# Fitting an antibody to a polar face of a fimbrial adhesion domain

A surface rich in charges and amides poses a chemical problem: its polar groups are already content in water, and a binder must replace the hydrogen bonds it displaces. The site considered here, on a fimbrial-type adhesion domain-containing protein from Enterobacterales, mixes such groups with proline and aromatic rings.

Target sequence: MLSIGGGGEIVPAGCTIMKSNILVPMGKRDKSDFQGVGSSTAWENVDIPLSCSQSAKINVRIDAVADGSAPGLMKLDGAPGDMAASGVGIQLYYRSDNNPVAFGQERFYQQSANGGNESVQLKARYYQTHERIVPGTANGTATFTLTYK

Starting antibody Fv: VH: EVQLQESGPSLVKPSQTLSLTCSVTGDSVSSRDWSWIRKFPGNKLEYMGYIDEEGYTYYHPSLKSRISITRDTSKNQYYLQLNSVTTEDTATYYCASNLLRVWGAGTTVTVSS VL: DIVLTQSPATLSVTPGDSVSLSCRASQSISDFLHWYQQKSHESPRLLIKYASQSLSGIPSRFSGSGSGTDFTLSINSVETEDFGMYFCQQDQVDAQTFGGGTKLEIK

Structure prediction before any mutation:
């Protein structure tokens, strides 16, 4: 399960995040879905709905605990009592240009020429980081921040 | 503007290694995923693999024992090697950016005795 | 591998006609399906991403629809510049695949 918390810097003219929390079901995964370090599950869509004023420029920053093993990779959430899975992370990419998320870095996403409903379109998958996978809860949390120029 | 240009031999003998170069301008070869695709006679396209920003590679399983994709960041180039070619490897080879948005012009390689 | 089956193989039309090209996947690929045009002596050009999303610089007469296993590329009022090959491609998994293509030709 990927959870994206809606928060950030809002300036007078721009966009409003339509949901403060976005939960993305990543599906139940079996160890057999992985074929060694670097293998991954199928991509799942992640959409962050916005309501924008006309001509708003959408700049985004996504924050998470990064895992440097691959582009756009974030670590799973920890859990008391070692209930969390290990040996996998969540890989997060933009669907718009297929670039990995650079956690902690602001980027221009697009301009809402006509305003109205817009979406920051991402995709997420599990990615194997270690030869051995330890089963458990496989949740990740990212923070989404909007800025305007 | 990102631009891609393939280069390499147009004729390779069976059992040899096919080596192609993709020269990238307008972007860094280490800034995104870069792909190799080939088009067979009869217009059939096959996705061969990619190299990502970190240098990790993915290879299509049908080619995994024969294919290598590498890069040289100082030359801003990435490369395809395909070992032990047969006449069935005759195709036009393309390099492309990730999402396959920008493609090179393609280079036709014939595998023949 | 996820097989993409395009039909028809060839479509002969008069400029001004509206046409639909089909792509069917052997298993669900959600909306991870993209459409390309390739004219003679040119590189492929991305027309539609994620089944239905338009791209800057692509004429509005091109549109896409579908999800799961059945996908359609529609061209409203075909122009002479539209003749050529059309391919679908999926990237829901790293083992990406292309359809066999549809040739759009002048009647």
């Amino acid at each position: 399960m990927l959870s994206i918390g809606g928060g950030g810097e809002i300036v007078p003219a721009g966009c409003t995040i339509m949901k403060s929390n976005i939960l993305v079901p990543m599906g139940k995964r079996d160890k057999s879905d992985f074929q060694g370090v670097g293998s991954s599950t199928a991509w799942e869509n992640v959409d962050i709905p916005l309501s924008c004023s006309q001509s708003a420029k959408i700049n985004v920053r996504i924050d998470a605990v990064a895992d440097g093993s691959a582009p756009g990779l974030m670590k799973l959430d920890g859990a008391p009592g070692d209930m969390a899975a290990s040996g996998v992370g969540i890989q997060l990419y933009y669907r718009s240009d297929n670039n990995p998320v650079a956690f902690g870095q602001e980027r221009f996403y697009q301009q809402s020429a006509n305003g109205g409903n817009e979406s920051v379109q991402l995709k997420a998958r599990y990615y194997q980081t270690h030869e051995r996978i330890v089963p458990g809860t496989a949740n990740g949390t990212a923070t989404f921040t909007l800025t305007y120029k | 503007e990102v631009q891609l240009q393939e280069s390499g031999p147009s004729l390779v003998k069976p059992s040899q290694t096919l080596s192609l170069t993709c020269s990238v301008t307008g972007d860094s070869v280490s800034s995104r995923d870069w792909s190799w695709i080939r088009k067979f006679p009869g217009n059939k396209l096959e996705y061969m693999g990619y190299i990502d920003e970190e240098g990790y590679t993915y290879y299509h399983p049908s080619l995994k024992s024969r294919i290598s994709i590498t890069r040289d960041t100082s030359k801003n180039q990435y490369y395809l090697q395909l070992n032990s070619v047969t006449t069935e490897d005759t195709a036009t080879y393309y390099c492309a950016s990730n999402l396959l948005r920008v493609w090179g012009a393609g280079t036709t390689v014939t595998v023949s005795s | 591998d996820i097989v993409l089956t395009q039909s028809p193989a060839t479509l002969s039309v008069t400029p001004g006609d509206s046409v639909s090209l089909s792509c069917r996947a052997s298993q669900s690929i959600s909306d991870f399906l993209h459409w390309y045009q390739q004219k003679s002596h040119e590189s492929p050009r991305l027309l539609i991403k994620y089944a239905s999303q338009s791209l800057s610089g692509i004429p509005s007469r091109f549109s896409g629809s579908g999800s799961g296993t059945d996908f359609t590329l529609s061209i409203n009022s075909v122009e002479t510049e539209d003749f050529g090959m059309y391919f679908c491609q999926q990237d829901q998994v790293d083992a990406q695949t292309f359809g066999g293509g549809t040739k759009l030709e002048i009647k």

Residues are numbered sequentially along each chain, without an antibody numbering scheme. The structures and outcomes here are all computational predictions, not measured results. Each candidate is built on the best design so far, the incumbent, and compared with it.

## The heavy-chain loops

The first candidate combines heavy-chain p.Tyr50Asp and p.Tyr56Ala, and is strongly disfavored by the calculation. In the incumbent, these CDR-H2 tyrosines only graze the target, Tyr50 at Arg125 and Tyr56 at Val37 and Tyr127. The candidate has no reliable binding pose. Removing two rings may undermine the loop's shape, but neither substitution can be blamed individually.

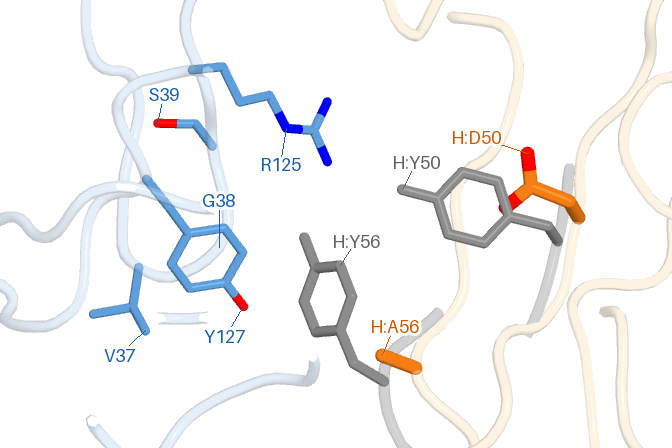
Heavy-chain p.Tyr50Asp and p.Tyr56Ala near target Val37, Arg125 and Tyr127, with old side chains gray, new ones orange and target residues blue. Each close-up shows one of several predicted models, with close polar atoms joined by dashes; only those that persist from model to model count as bonds in the text.

Heavy-chain p.Glu53Gln with p.Asn98Asp scores far above the incumbent, and both are carried forward. Gln53 rests on target Pro71 and Pro100 as glutamate did, perhaps at a lower cost in shed water because it is neutral. In CDR-H3, Asp98 gives up a hydrogen bond to target Asn98 and only brushes Asp97 and Asn99. Elsewhere, heavy-chain Asp33 and Tyr50 gain hydrogen bonds to target Tyr93 and Arg125, while heavy-chain Arg101 loses its bond to the target Ser96 backbone. This comparison cannot divide the credit.

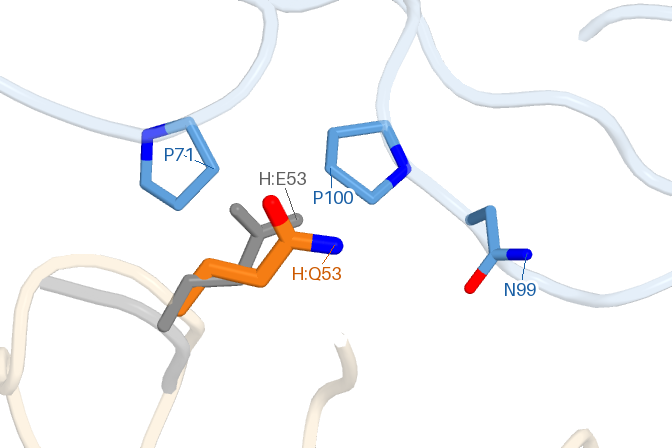
Heavy-chain p.Glu53Gln with target Pro71, Asn99 and Pro100.

## The light-chain face and its heavy-chain neighbors

Light-chain p.Phe32Leu is predicted to bind much worse. The CDR-L1 phenylalanine lies against target Trp43, Asn45 and Lys123, and with leucine the model finds no convincing pose. Hydrophobicity alone seems unable to replace a flat ring.

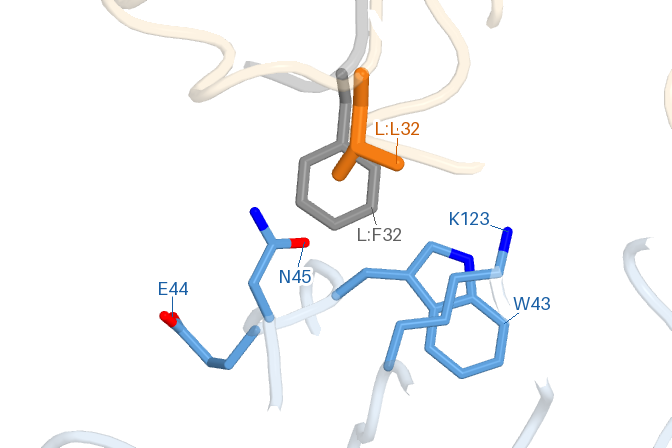
Light-chain p.Phe32Leu with target Trp43, Asn45 and Lys123.

Pairing heavy-chain p.Ser31Thr with light-chain p.Phe32Val scores far below the incumbent. Ser31 makes only glancing contact with target Asn99, whereas valine removes the ring just described. The pose is again uncertain. The leucine result makes valine the likelier cause, although threonine is not tested separately.

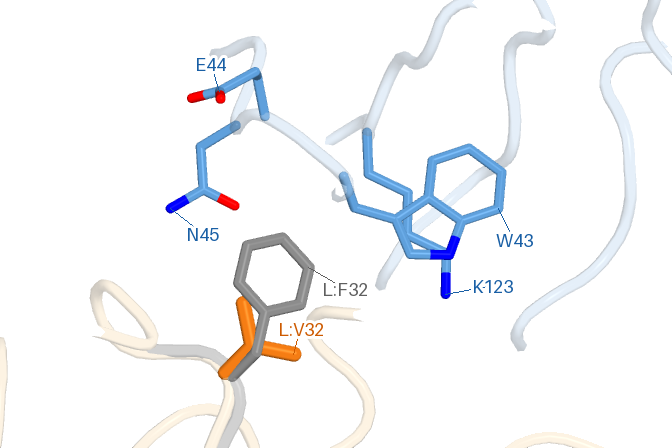
Light-chain p.Phe32Val, laid onto the earlier design's pose, with target Trp43, Asn45 and Lys123.

The calculation strongly disfavors light-chain p.Asp94Trp. This CDR-L3 aspartate forms a salt bridge with target Arg125. Tryptophan removes the complementary charge and adds bulk, either of which could explain why no dependable pose emerges.

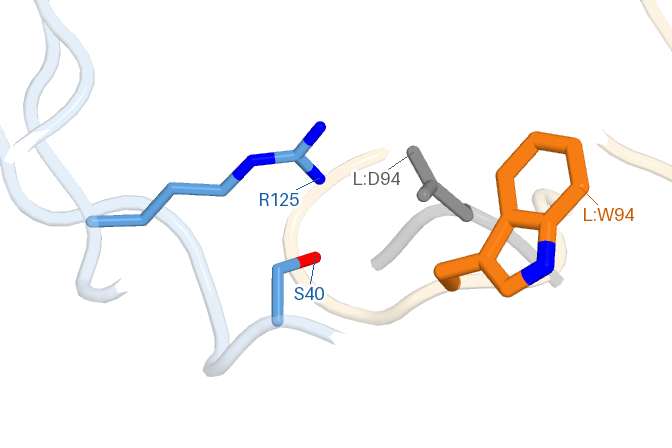
Light-chain p.Asp94Trp, laid onto the earlier design's pose, with target Ser40 and Arg125.

With light-chain p.Tyr50Thr, predicted binding is worse. The CDR-L2 tyrosine both packs against target Arg95 and hydrogen-bonds to its backbone. Threonine keeps only the packing, presumably because its hydroxyl cannot reach as far. The heavy chain also loses its hydrogen bonds to target Tyr93 and Arg125 and its packing on Ala70, so the effect spreads across the interface.

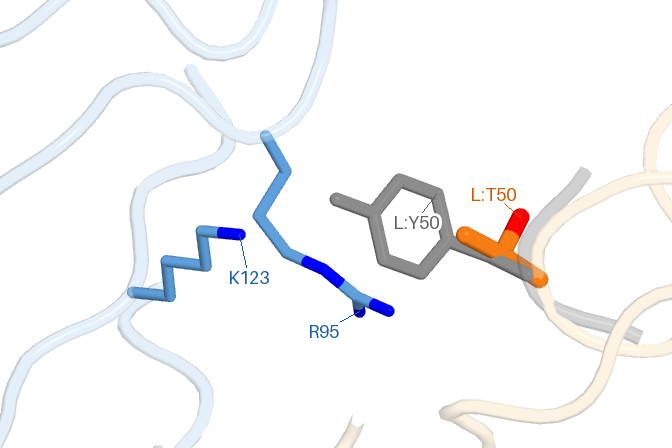
Light-chain p.Tyr50Thr with target Arg95 and Lys123.

Light-chain p.Asp31Asn scores far below the incumbent. Asp31, in CDR-L1, hydrogen-bonds to target Asn45 and forms a salt bridge with Arg95. Asparagine is nearly the same shape, yet the candidate cannot be placed with confidence. This suggests that the carboxylate itself matters.

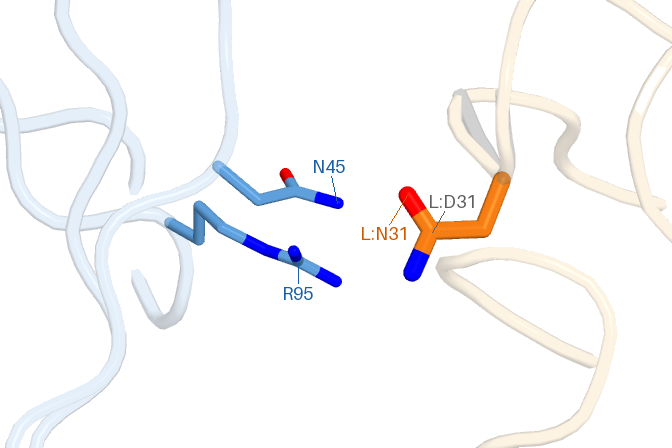
Light-chain p.Asp31Asn, laid onto the earlier design's pose, with target Asn45 and Arg95.

Together, heavy-chain p.Asp98Ile and light-chain p.Tyr50Glu are heavily disfavored, and yield no trustworthy pose. Isoleucine brings a nonpolar group to a position that skims target Asp97 and Asn99. Glutamate might seem a natural partner for target Arg95, but it replaces a tyrosine that supplies both packing and a backbone hydrogen bond. Either substitution could be responsible.

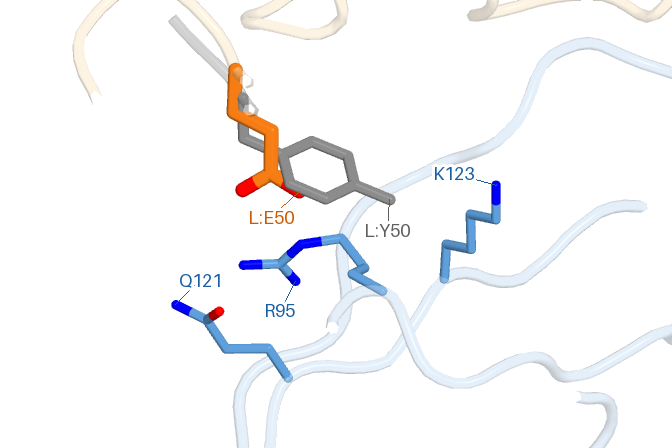
Light-chain p.Tyr50Glu with target Arg95, Gln121 and Lys123.

Light-chain p.Phe32Trp is predicted to bind far worse. It preserves aromatic character where phenylalanine meets target Trp43, Asn45 and Lys123, but the pose is unresolved. Taken with leucine and valine, this points to a requirement for both size and shape.

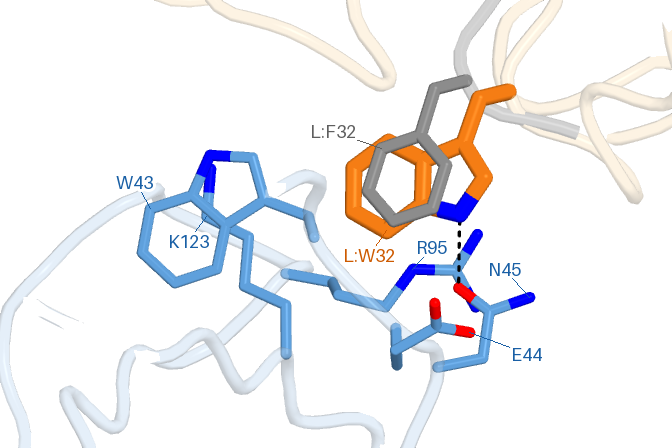
Light-chain p.Phe32Trp with target Trp43, Asn45, Arg95 and Lys123.

Light-chain p.Lys49His scores about level with the incumbent, which stays. The framework lysine hydrogen-bonds to the target Ser96 backbone, which histidine scarcely contacts. Heavy-chain Arg101 takes up a bond to that backbone and heavy-chain Leu99 gains packing on target Asp97, while heavy-chain Asp33 loses its bond to target Tyr93. The gains and losses may cancel.

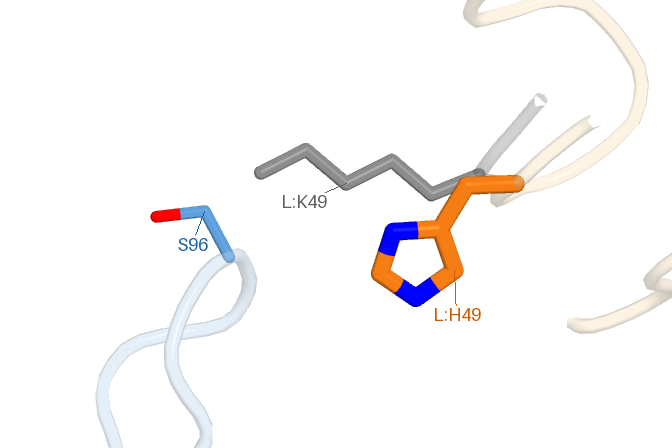
Light-chain p.Lys49His with target Ser96.

Predicted binding is much worse with light-chain p.Asp94His. Histidine trades the salt bridge to target Arg125 for packing and hydrogen bonds at Ser40. The pose shifts, and heavy-chain Asp33 and Asp52 lose their bond to target Tyr93 and packing on Pro71, respectively. As with tryptophan, a ring appears to be a poor exchange for the small acid, even when it makes new contacts.

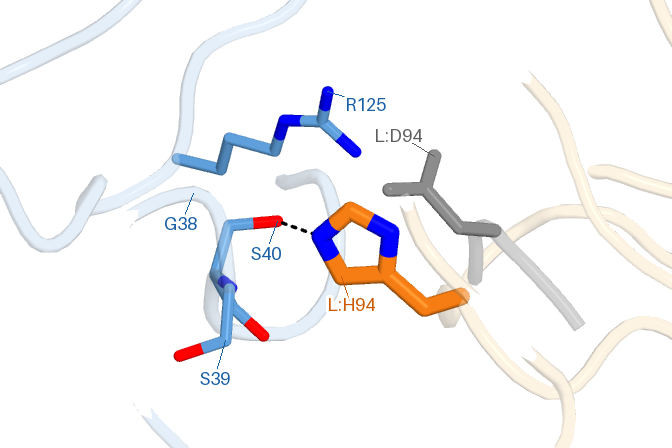
Light-chain p.Asp94His with target Ser40 and Arg125.

## CDR-H2, CDR-L1 and the target's Asp97–Asn99 loop

Heavy-chain p.Tyr56Asn is favored by the calculation and becomes the incumbent. By this stage, Tyr56 hydrogen-bonds to the target Val37 backbone and lies against Gly38. Asparagine bonds instead to the backbone of target Ser69, beside the Ala70–Pro71 stretch that CDR-H2 already contacts. A compact polar side chain may anchor this loop better, an option the earlier alanine lacks.

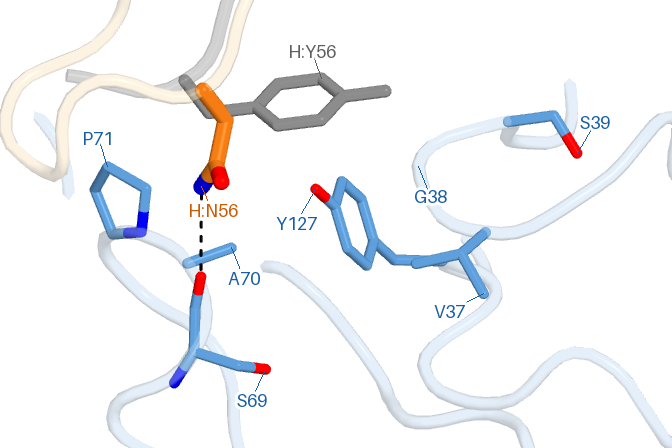
Heavy-chain p.Tyr56Asn with target Val37, Gly38, Ser69 and Pro71.

On this background, light-chain p.Phe32Trp scores far below the incumbent. Phenylalanine still sits against target Trp43, Asn45 and Lys123, and tryptophan again produces no credible pose. The heavy-chain change evidently does not make the larger ring acceptable.

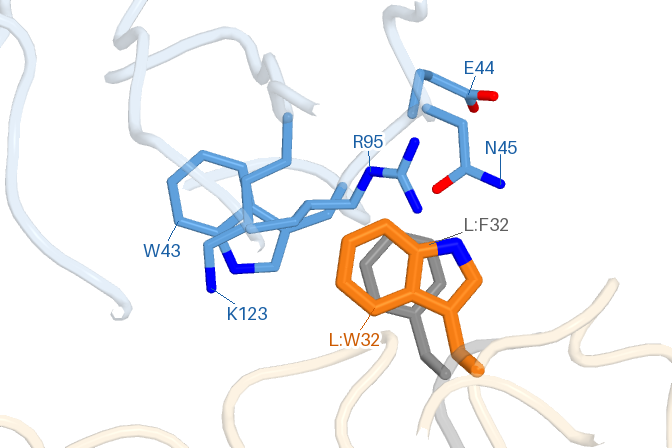
Light-chain p.Phe32Trp with target Trp43, Glu44, Asn45 and Lys123.

Heavy-chain p.Arg32Gln is strongly disfavored. The CDR-H1 arginine hydrogen-bonds to target Asn99, whereas glutamine makes no persistent contact. The pose moves, and neighboring heavy-chain Asp33 loses its packing on target Tyr93. Arginine's length or charge may help position the loop, beyond supplying one bond.

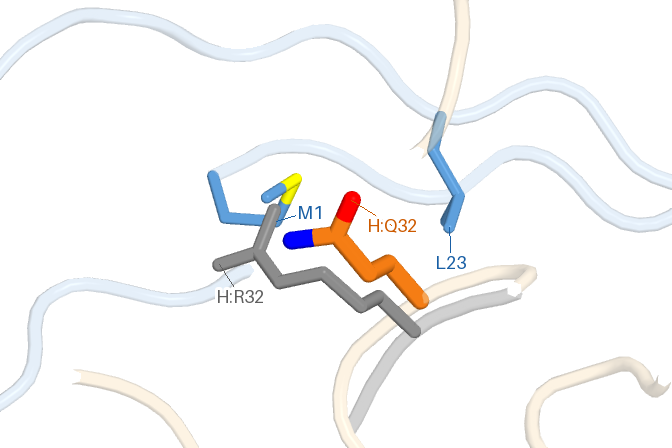
Heavy-chain p.Arg32Gln, with the old binder laid onto the new pose, and target Met1 and Leu23.

Light-chain p.Ser30Leu is predicted to bind much worse. Serine makes only slight contact with target Asn45, and the leucine candidate has no well-defined pose. So small a contact does not explain the result, though leucine might disturb the adjacent light-chain Asp31 and Phe32.

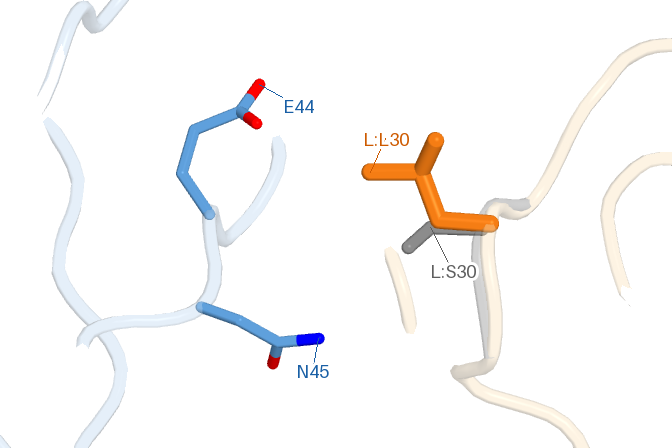
Light-chain p.Ser30Leu, laid onto the earlier design's pose, with target Glu44 and Asn45.

Heavy-chain p.Asp98Asn scores above the incumbent and is kept, restoring the starting residue. Aspartate only grazes target Asp97. Asparagine hydrogen-bonds to Asn99 and to the backbones of Asp97 and Asn98, and packs against Asn98, all on the target. Heavy-chain Leu99 also gains packing on target Asn98, while heavy-chain Arg32 loses its bond to target Asn99. The amide can donate hydrogen bonds and avoids placing two acids together, which plausibly explains the gain. It also suggests that Gln53 drove the earlier paired improvement.

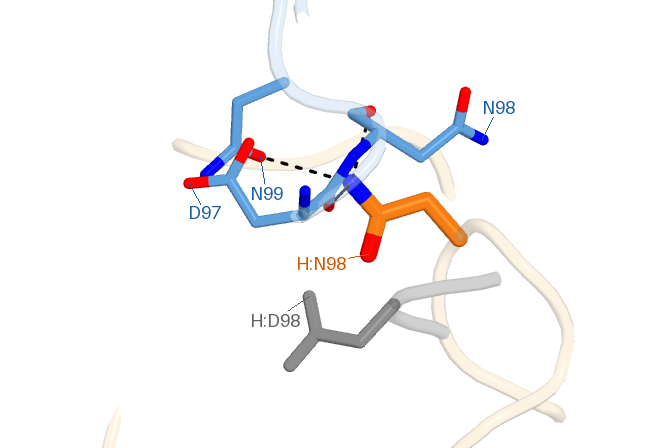
Heavy-chain p.Asp98Asn with target Asp97, Asn98 and Asn99.

## The complete interface

The best design overall differs from the start by heavy-chain p.Glu53Gln and p.Tyr56Asn. It scores far above the starting antibody, and its interface is predicted with confidence.

Final antibody Fv: VH: EVQLQESGPSLVKPSQTLSLTCSVTGDSVSSRDWSWIRKFPGNKLEYMGYIDQEGNTYYHPSLKSRISITRDTSKNQYYLQLNSVTTEDTATYYCASNLLRVWGAGTTVTVSS VL: DIVLTQSPATLSVTPGDSVSLSCRASQSISDFLHWYQQKSHESPRLLIKYASQSLSGIPSRFSGSGSGTDFTLSINSVETEDFGMYFCQQDQVDAQTFGGGTKLEIK

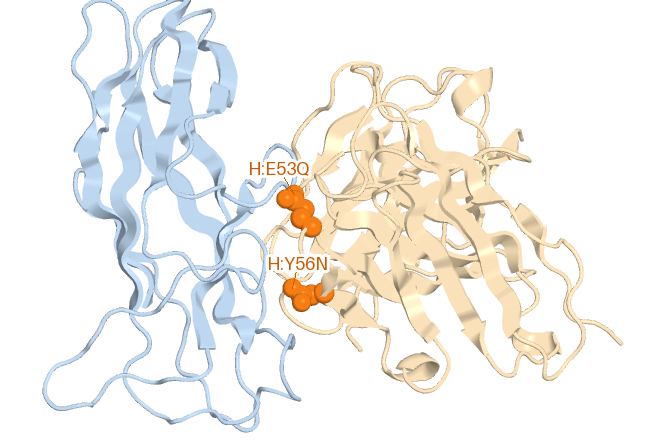
The final complex, with the target pale blue, the binder pale orange and side chains that differ from the start as orange spheres.

On the light chain, the predictions favor phenylalanine at 32 against target Trp43, Asn45 and Lys123, and tyrosine at 50 against target Arg95. They also favor aspartates at light-chain 31, facing target Asn45 and Arg95, and at 94, facing Arg125. On the heavy chain, they favor neutral amides: Gln53 against the target's prolines, Asn56 at its Ser69 backbone and Asn98 along its Asp97–Asn99 loop. Heavy-chain Arg32 is also preferred to glutamine.

The calculations argue against resizing the light-chain aromatics, removing either of those light-chain acids, putting leucine at light-chain 30 or placing an acid beside target Asp97. In these models, the target rewards closely fitted rings, acids opposite its arginines and amides along its loops.